The target was a DUF695 domain-containing protein, or possibly one domain of it. Its site spanned several strands, with acidic residues (E55, D57, E60, E65), tyrosines (Y69, Y71) and arginines (R20, R22, R112). It extended to a helix bearing R34 and R38 and to loops containing E14 and A103.

Target sequence: MSESGGETVGGGGEHAVIARYRLAQEGFGEPGDRAAVREVARVVADAVGRAGAGEFDGNEFGGGEAVLYAYGPDADALFAVMEAALRGLPFRPAHVILRYGSAADPTAAQVRLDL

Starting antibody Fv: VH: QVQLVQSGAEVKKPGSSVKVSCKASGYTFSSRPISWVRQAPGQGLEYLGIIIPINGKTNYNEKFKGRVTITADKSTSTAYMELSSLRSEDTAVYYCARVQPYYYGLIGVPRVWGQGTMVTVSS VL: DVVMTQSPLSLPVTLGQPASISCRSSQSVVDSDGYNLLYWFQQRPGQSPRRLIYEILPGDSGVPDRFSGSGSGTDFTLKISRVEAEDVGVYYCMQALQAPITFGQGTKLEIK

The two are predicted to dock like this:
């Protein structure tokens, strides 16, 4: 169902912005790299909260990657708030998935953006 | 901080039902799935099912074949798991856990766990 | 269902020595983007399980640096470089590629 179609019901489906970064080292990353990710996470959490765009839902490390999770009613609005901080984190390759709908909806559109 | 607080221990007779509650706080309840996992004494972890509170969609482990019902009440930020036709083998600690939603679907990783609810089924 | 098989099931270890726990899945747990949907949990005596290797919010303590994970496809390993008394407990691997999510049998780590 498109937003303009008006038939998507079920309590206003939750969108997501999920950022993934390849770290230089395998495993859980180096302490300095983890610190850099934590600082971006703090900035993003504050920005998302102040903008009322959704909720930042933490980060994780493993497999040589860092992942940041955020959720809200509008993935575009959410990403707009997060984008500058996410692009400032230097680890590459990196990408963001914008999910336009609930995790319960396998037909929800997704967009992959390289950072 | 994110917190899940479960109802207290229960003692039940075989053939009856039990309903365990899981009250969530510290996040937007309707937006994150809740899963249920149990652990029989001295045993490993066993998945029961998952619910997405905003629309009530569920997925259940087929092993429990219609004995498990998972529900959510958004107004009280509380999830429930009901297990019917209890047997002695259902004696276990039952955990709720908030799930990190992957891209889509009713599959995800438990991240924040409740304290557990002991359910004892005995004659 | 995807079967997760851990070894060893019992792991007595001397304080300060390394520990290694193996997990094998009956089929690949790699998603369409090439990520391994394989996760580790720790359950200390008398406590709920907790997921290793992530922080929920900025400022969470996370997993000590002595823990590391490796592997891909069907074979995975959790390592602790120097075991401490607080590491005592049962460790589970779990796959989240297919419903139902399934856990390994658990590995009980004890100080000998």
């Amino acid at each position: 169902m498109s937003e303009s179609g008006g038939e998507t019901v079920g309590g206003g489906g939750e969108h997501a912005v999920i950022a993934r970064y390849r770290l230089a080292q395998e495993g859980f990353g180096e302490p300095g790299d983890r610190a850099a990710v934590r600082e971006v996470a703090r900035v993003v959490a504050d920005a998302v909260g102040r903008a009322g765009a959704g909720e930042f839902d933490g980060n994780e490390f493993g497999g040589g990657e860092a992942v940041l999770y955020a959720y809200g009613p509008d993935a575009d609005a959410l990403f707009a708030v997060m984008e500058a901080a996410l692009r400032g984190l230097p680890f590459r390759p990196a990408h963001v998935i914008l999910r336009y709908g609930s995790a319960a909806d396998p037909t929800a559109a997704q967009v992959r953006l390289d950072l | 901080q994110v917190q899940l607080v479960q109802s207290g221990a229960e003692v039940k007779k075989p053939g009856s039902s039990v309903k365990v509650s899981c009250k969530a706080s510290g996040y937007t309840f309707s937006s994150r799935p809740i899963s249920w996992v149990r652990q029989a004494p001295g045993q490993g972890l066993e998945y029961l099912g998952i619910i997405i509170p905003i629309n009530g969609k569920t997925n259940y482990n087929e092993k429990f074949k219609g004995r498990v019902t998972i529900t959510a009440d958004k107004s009280t930020s509380t999830a429930y798991m009901e297990l019917s036709s209890l047997r002695s083998e259902d004696t276990a600690v039952y955990y709720c856990a908030r799930v990190q939603p992957y891209y889509y679907g009713l599959i995800g990783v438990p991240r924040v766990w409740g304290q557990g609810t002991m359910v004892t089924v005995s004659s | 269902d995807v079967v997760m098989t851990q070894s060893p099931l019992s792991l007595p270890v001397t304080l300060g020595q390394p520990a290694s726990i193996s997990c094998r899945s009956s089929q690949s747990v790699v998603d369409s983007d090439g990520y391994n949907l394989l996760y580790w949990f720790q359950q200390r005596p008398g406590q709920s399980p907790r997921r290793l290797i992530y922080e929920i919010l900025p400022g969470d303590s996370g997993v000590p640096d002595r823990f590391s994970g490796s592997g891909s496809g069907t074979d995975f390993t959790l390592k602790i470089s120097r075991v401490e008394a607080e590491d005592v407990g049962v460790y589970y691997c779990m796959q989240a590629l297919q419903a139902p999510i399934t856990f390994g049998q658990g590995t009980k780590l004890e100080i000998k």

Residues were numbered sequentially along each chain. All structures and all gains or losses in binding were computed, and none was checked by experiment. Each mutant was built on and compared with the baseline, the best design up to that point.

Heavy-chain S30A/P101D was predicted to be neutral and was not kept. Position 30 in CDR-H1 made no stable contact in either form. In CDR-H3, aspartate packed against target Y71 and A103 as proline had, and added a salt bridge to target R99. The cost of desolvating the charge, or the lost packing of heavy-chain Y104 against target P106, may have offset that gain.

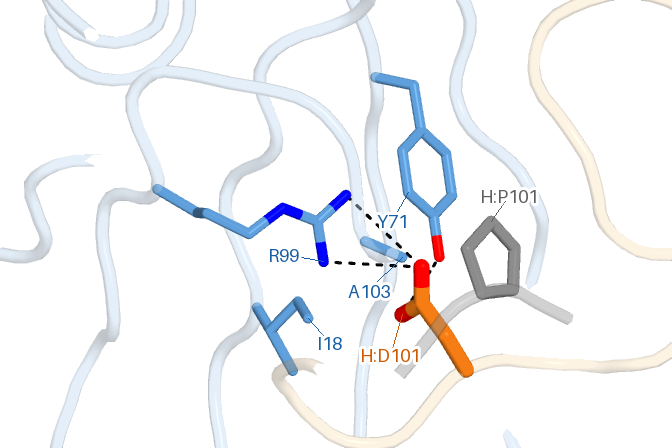
Heavy-chain P101D, with the old side chain in gray, the new one in orange and target I18, Y71, R99 and A103 in blue. Each close-up shows one of several predicted models, with close polar atoms joined by dashes; the description keeps to bonds found in a majority of the models.

Heavy-chain Y103G was expected neither to help nor to hurt, leaving the baseline unchanged. The tyrosine had rested against target I97, whereas glycine only grazed the target, suggesting that this packing contributed little.

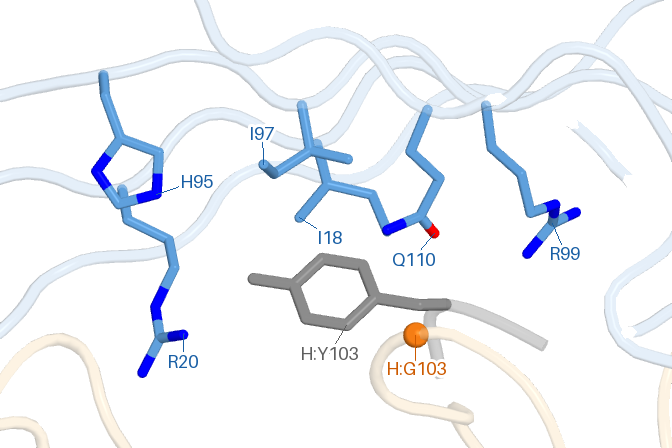
Heavy-chain Y103G with target I97, R99 and Q110.

Light-chain Y35K/P58F was predicted to diminish binding greatly and was discarded. Y35 in CDR-L1 had lain against target R20, E65 and H95, and P58 in CDR-L2 against target A41 and R42. The mutant could not be placed reliably. Lysine may have been repelled by target R20, or phenylalanine may have fitted poorly, but the effects were not separated.

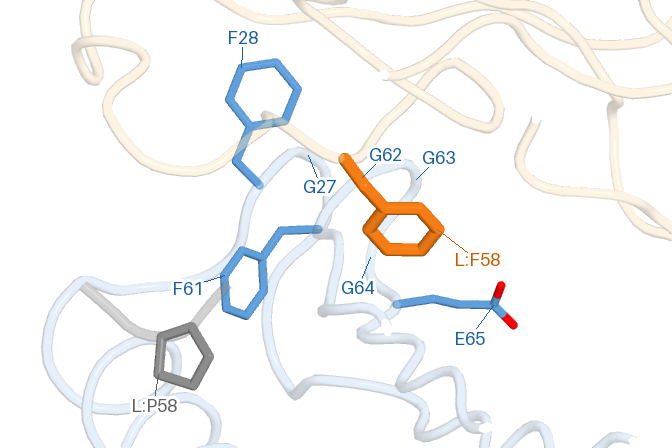
Light-chain P58F, laid onto the earlier design's pose, with target F28, F61 and E65.

For heavy-chain Y103R, the predicted effect was neutral, and the baseline stood. Arginine gave up the packing against target I97 and merely brushed target A103, again indicating a tolerant position.

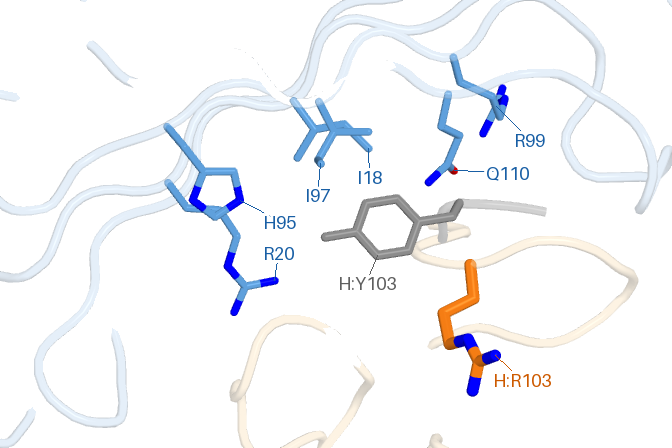
Heavy-chain Y103R with target R20, I97 and R99.

Heavy-chain R32G was expected to hurt binding severely and was rejected. This CDR-H1 arginine had formed salt bridges with target E14, E55 and D57 while packing against target Y71. Glycine offered neither charge nor reach, and no dependable complex was obtained. The acidic cluster probably needed a positive partner.

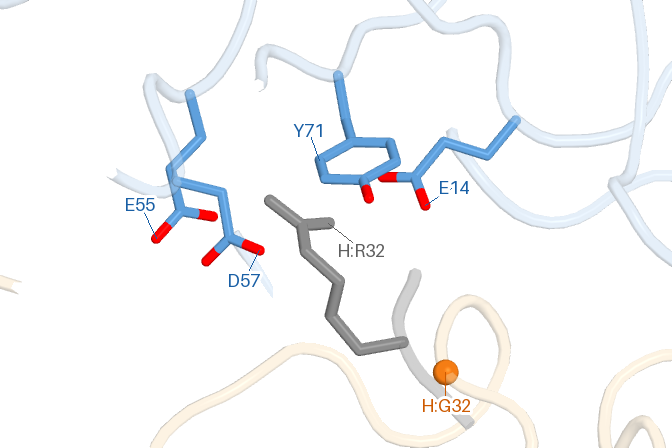
Heavy-chain R32G with target E14, E55, D57 and Y71.

Heavy-chain Q100L/Y103F with light-chain L37R/I56K was predicted to boost binding and became the baseline. Heavy-chain L100 extended the packing at target Y69 to D57 and Y71, while heavy-chain F103 stayed against target I97. Light-chain R37 formed a salt bridge to target E65 where leucine had made no stable contact, although it approached the like charge of target R20. Light-chain K56 exchanged a backbone hydrogen bond with target G58 for salt bridges to target E55 and D57. Better charge pairing was a plausible cause, but no replacement was tested alone.

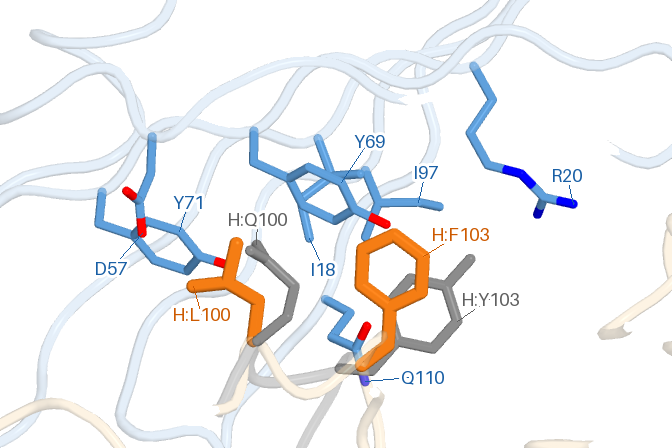
Heavy-chain Q100L/Y103F with target D57, Y69, Y71 and I97.

Heavy-chain Y104A combined with light-chain N36Y/R37K/Y54R was predicted to be highly deleterious and was dropped. In the baseline, heavy-chain Y104 had packed against target Q110. Light-chain N36 had skimmed target G63, light-chain R37 had paired with target E65, and light-chain Y54 had hydrogen-bonded to the backbone of target D57. The mutant had no reliable binding mode, and the loss could not be assigned to one replacement.

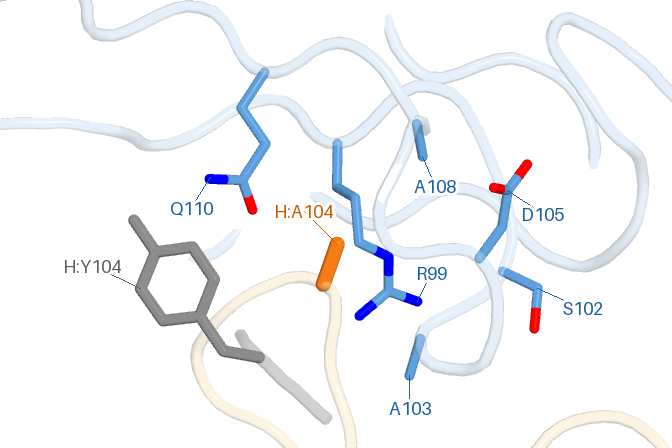
Heavy-chain Y104A with target A103, D105 and Q110.

Light-chain Y35L was predicted to diminish binding and was not retained. Tyrosine had covered target R20, R22 and E65, but leucine reached only R20. Salt bridges from light-chain D31 and D33 to target R20 and R112, respectively, were lost, while heavy-chain salt bridges rearranged. A flat ring probably suited the arginine-rich surface better than a branched side chain.

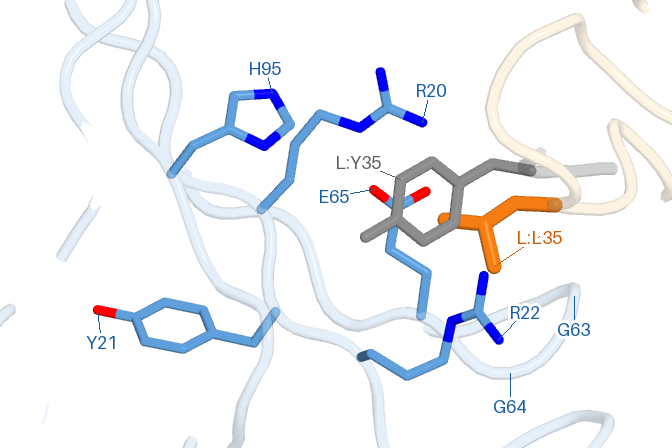
Light-chain Y35L with target R20, R22 and E65.

Heavy-chain I54L/L100T was expected to make little difference and was set aside. Position 54 in CDR-H2 hardly reached the target with either side chain. Threonine at position 100 lost contact with target D57 but still packed against target Y69 and Y71, which may have sufficed.

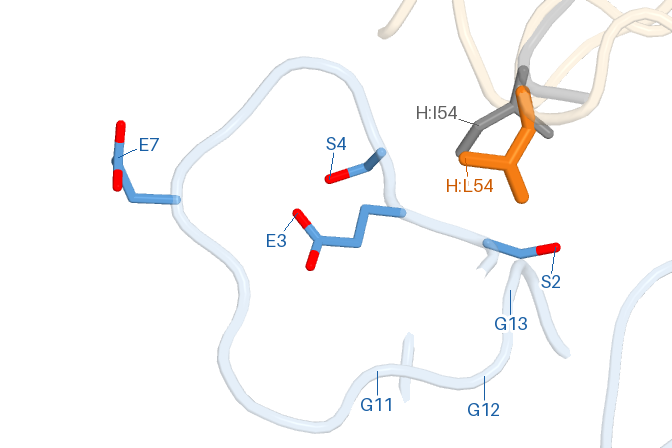
Heavy-chain I54L with target S4 and G12.

Heavy-chain I54Q was predicted to be neutral, so isoleucine remained. A glancing contact with target G12 gave way to equally marginal ones with target G10, G11, E14 and S102. The glycine-rich segment presumably offered little to grip.

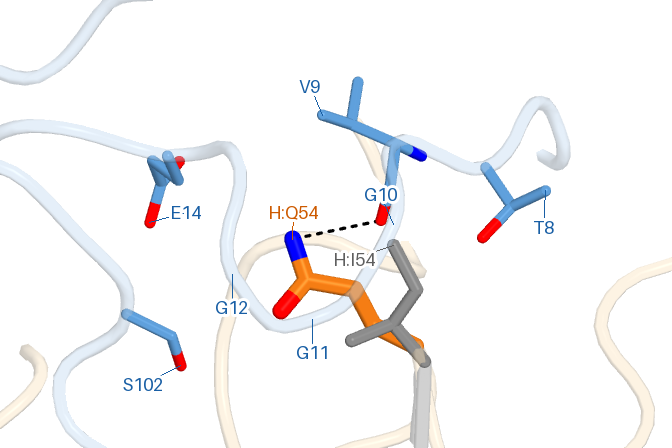
Heavy-chain I54Q with target G10, G11, G12, E14 and S102.

Heavy-chain G105T with light-chain Y35F was predicted to boost binding greatly, and both were carried forward. The glycine had scarcely touched target A103, and threonine made no stable contact. Phenylalanine preserved the ring's packing against target R20, R22 and E65 and added target Y21. Elsewhere, light-chain R51 gained a hydrogen bond to the backbone of target F61 and light-chain Y54 packed against target G58 and E60, although light-chain E55 lost packing against target R38. A better-seated ring or a stiffer CDR-H3 could have contributed, but the contacts did not clearly explain so large an effect.

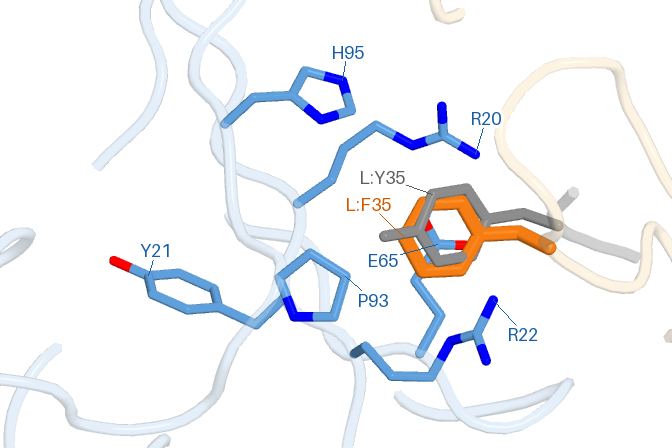
Light-chain Y35F with target R20, Y21, R22 and E65.

Heavy-chain P33F was expected to help and entered the baseline. Proline had made no stable contact, whereas phenylalanine reached target A103, plausibly burying its small nonpolar side chain. Other contacts shifted as well: light-chain G71 gained a hydrogen bond to target E26, while those from heavy-chain N55 to target A104 and from light-chain R51 to target F61 were lost.

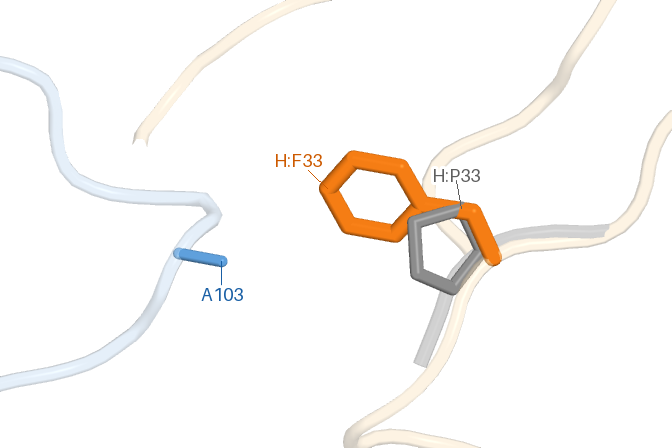
Heavy-chain P33F with target A103.

Light-chain G34E was predicted to be neutral and was not adopted. Glutamate retained the backbone hydrogen bond to target R22 and added a salt bridge to it. Ion pairs compete with water, which may explain the lack of benefit.

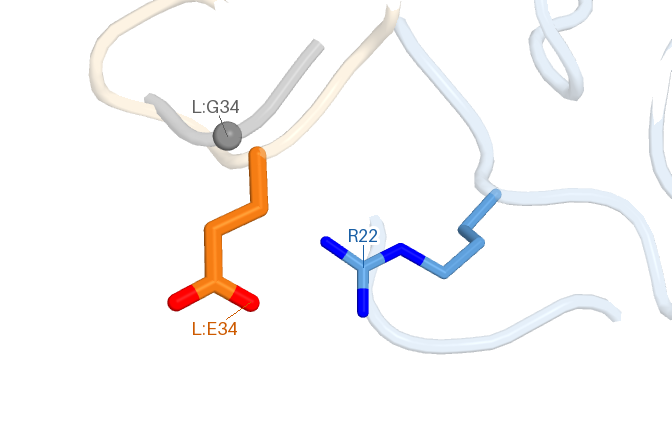
Light-chain G34E with target R22.

Light-chain Y54L was predicted to be strongly deleterious, and tyrosine was kept. This framework residue had hydrogen-bonded to the backbone of target D57 and packed against target E60, whereas leucine only grazed target N59 and E60. Hydrogen bonds from light-chain I53 to target F61, light-chain E55 to target N59 and heavy-chain R111 to target Y69 also disappeared. The tyrosine thus appeared to hold its neighbors in place along the target strand.

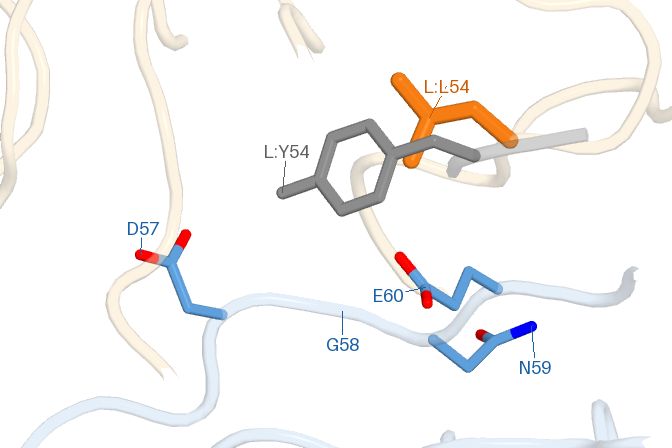
Light-chain Y54L with target D57, G58, N59 and E60.

The best design carried heavy-chain P33F/Q100L/Y103F/G105T and light-chain Y35F/L37R/I56K, and was predicted to bind far better than the starting antibody.

Final sequence: VH: QVQLVQSGAEVKKPGSSVKVSCKASGYTFSSRFISWVRQAPGQGLEYLGIIIPINGKTNYNEKFKGRVTITADKSTSTAYMELSSLRSEDTAVYYCARVLPYFYTLIGVPRVWGQGTMVTVSS VL: DVVMTQSPLSLPVTLGQPASISCRSSQSVVDSDGFNRLYWFQQRPGQSPRRLIYEKLPGDSGVPDRFSGSGSGTDFTLKISRVEAEDVGVYYCMQALQAPITFGQGTKLEIK

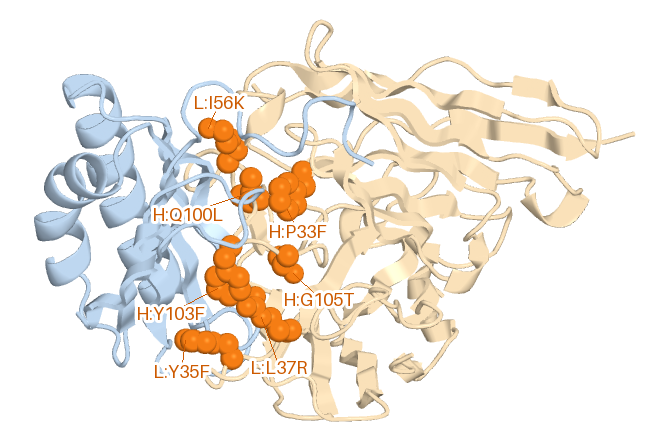
The final complex, with the target in pale blue, the antibody in pale orange and side chains that differ from the start as orange spheres.

Overall, the predictions favored positive side chains facing the acidic patch around target D57, most clearly arginine at heavy-chain position 32, accompanied by heavy-chain R98 and light-chain K56. They favored tyrosine at light-chain position 54, where the flanking residues paired with the backbone of target N59 and F61. They also favored an aromatic ring at light-chain position 35 against target R20 and R22, best as phenylalanine alongside heavy-chain T105, and phenylalanine at heavy-chain position 33 against target A103. Heavy-chain positions 54 and 103 tolerated varied side chains, and extra salt bridges to target R22 or R99 brought no predicted gain. The changes to avoid were removing the heavy-chain R32 side chain and exchanging the rings at light-chain positions 35 and 54 for leucine or, less certainly, for basic residues.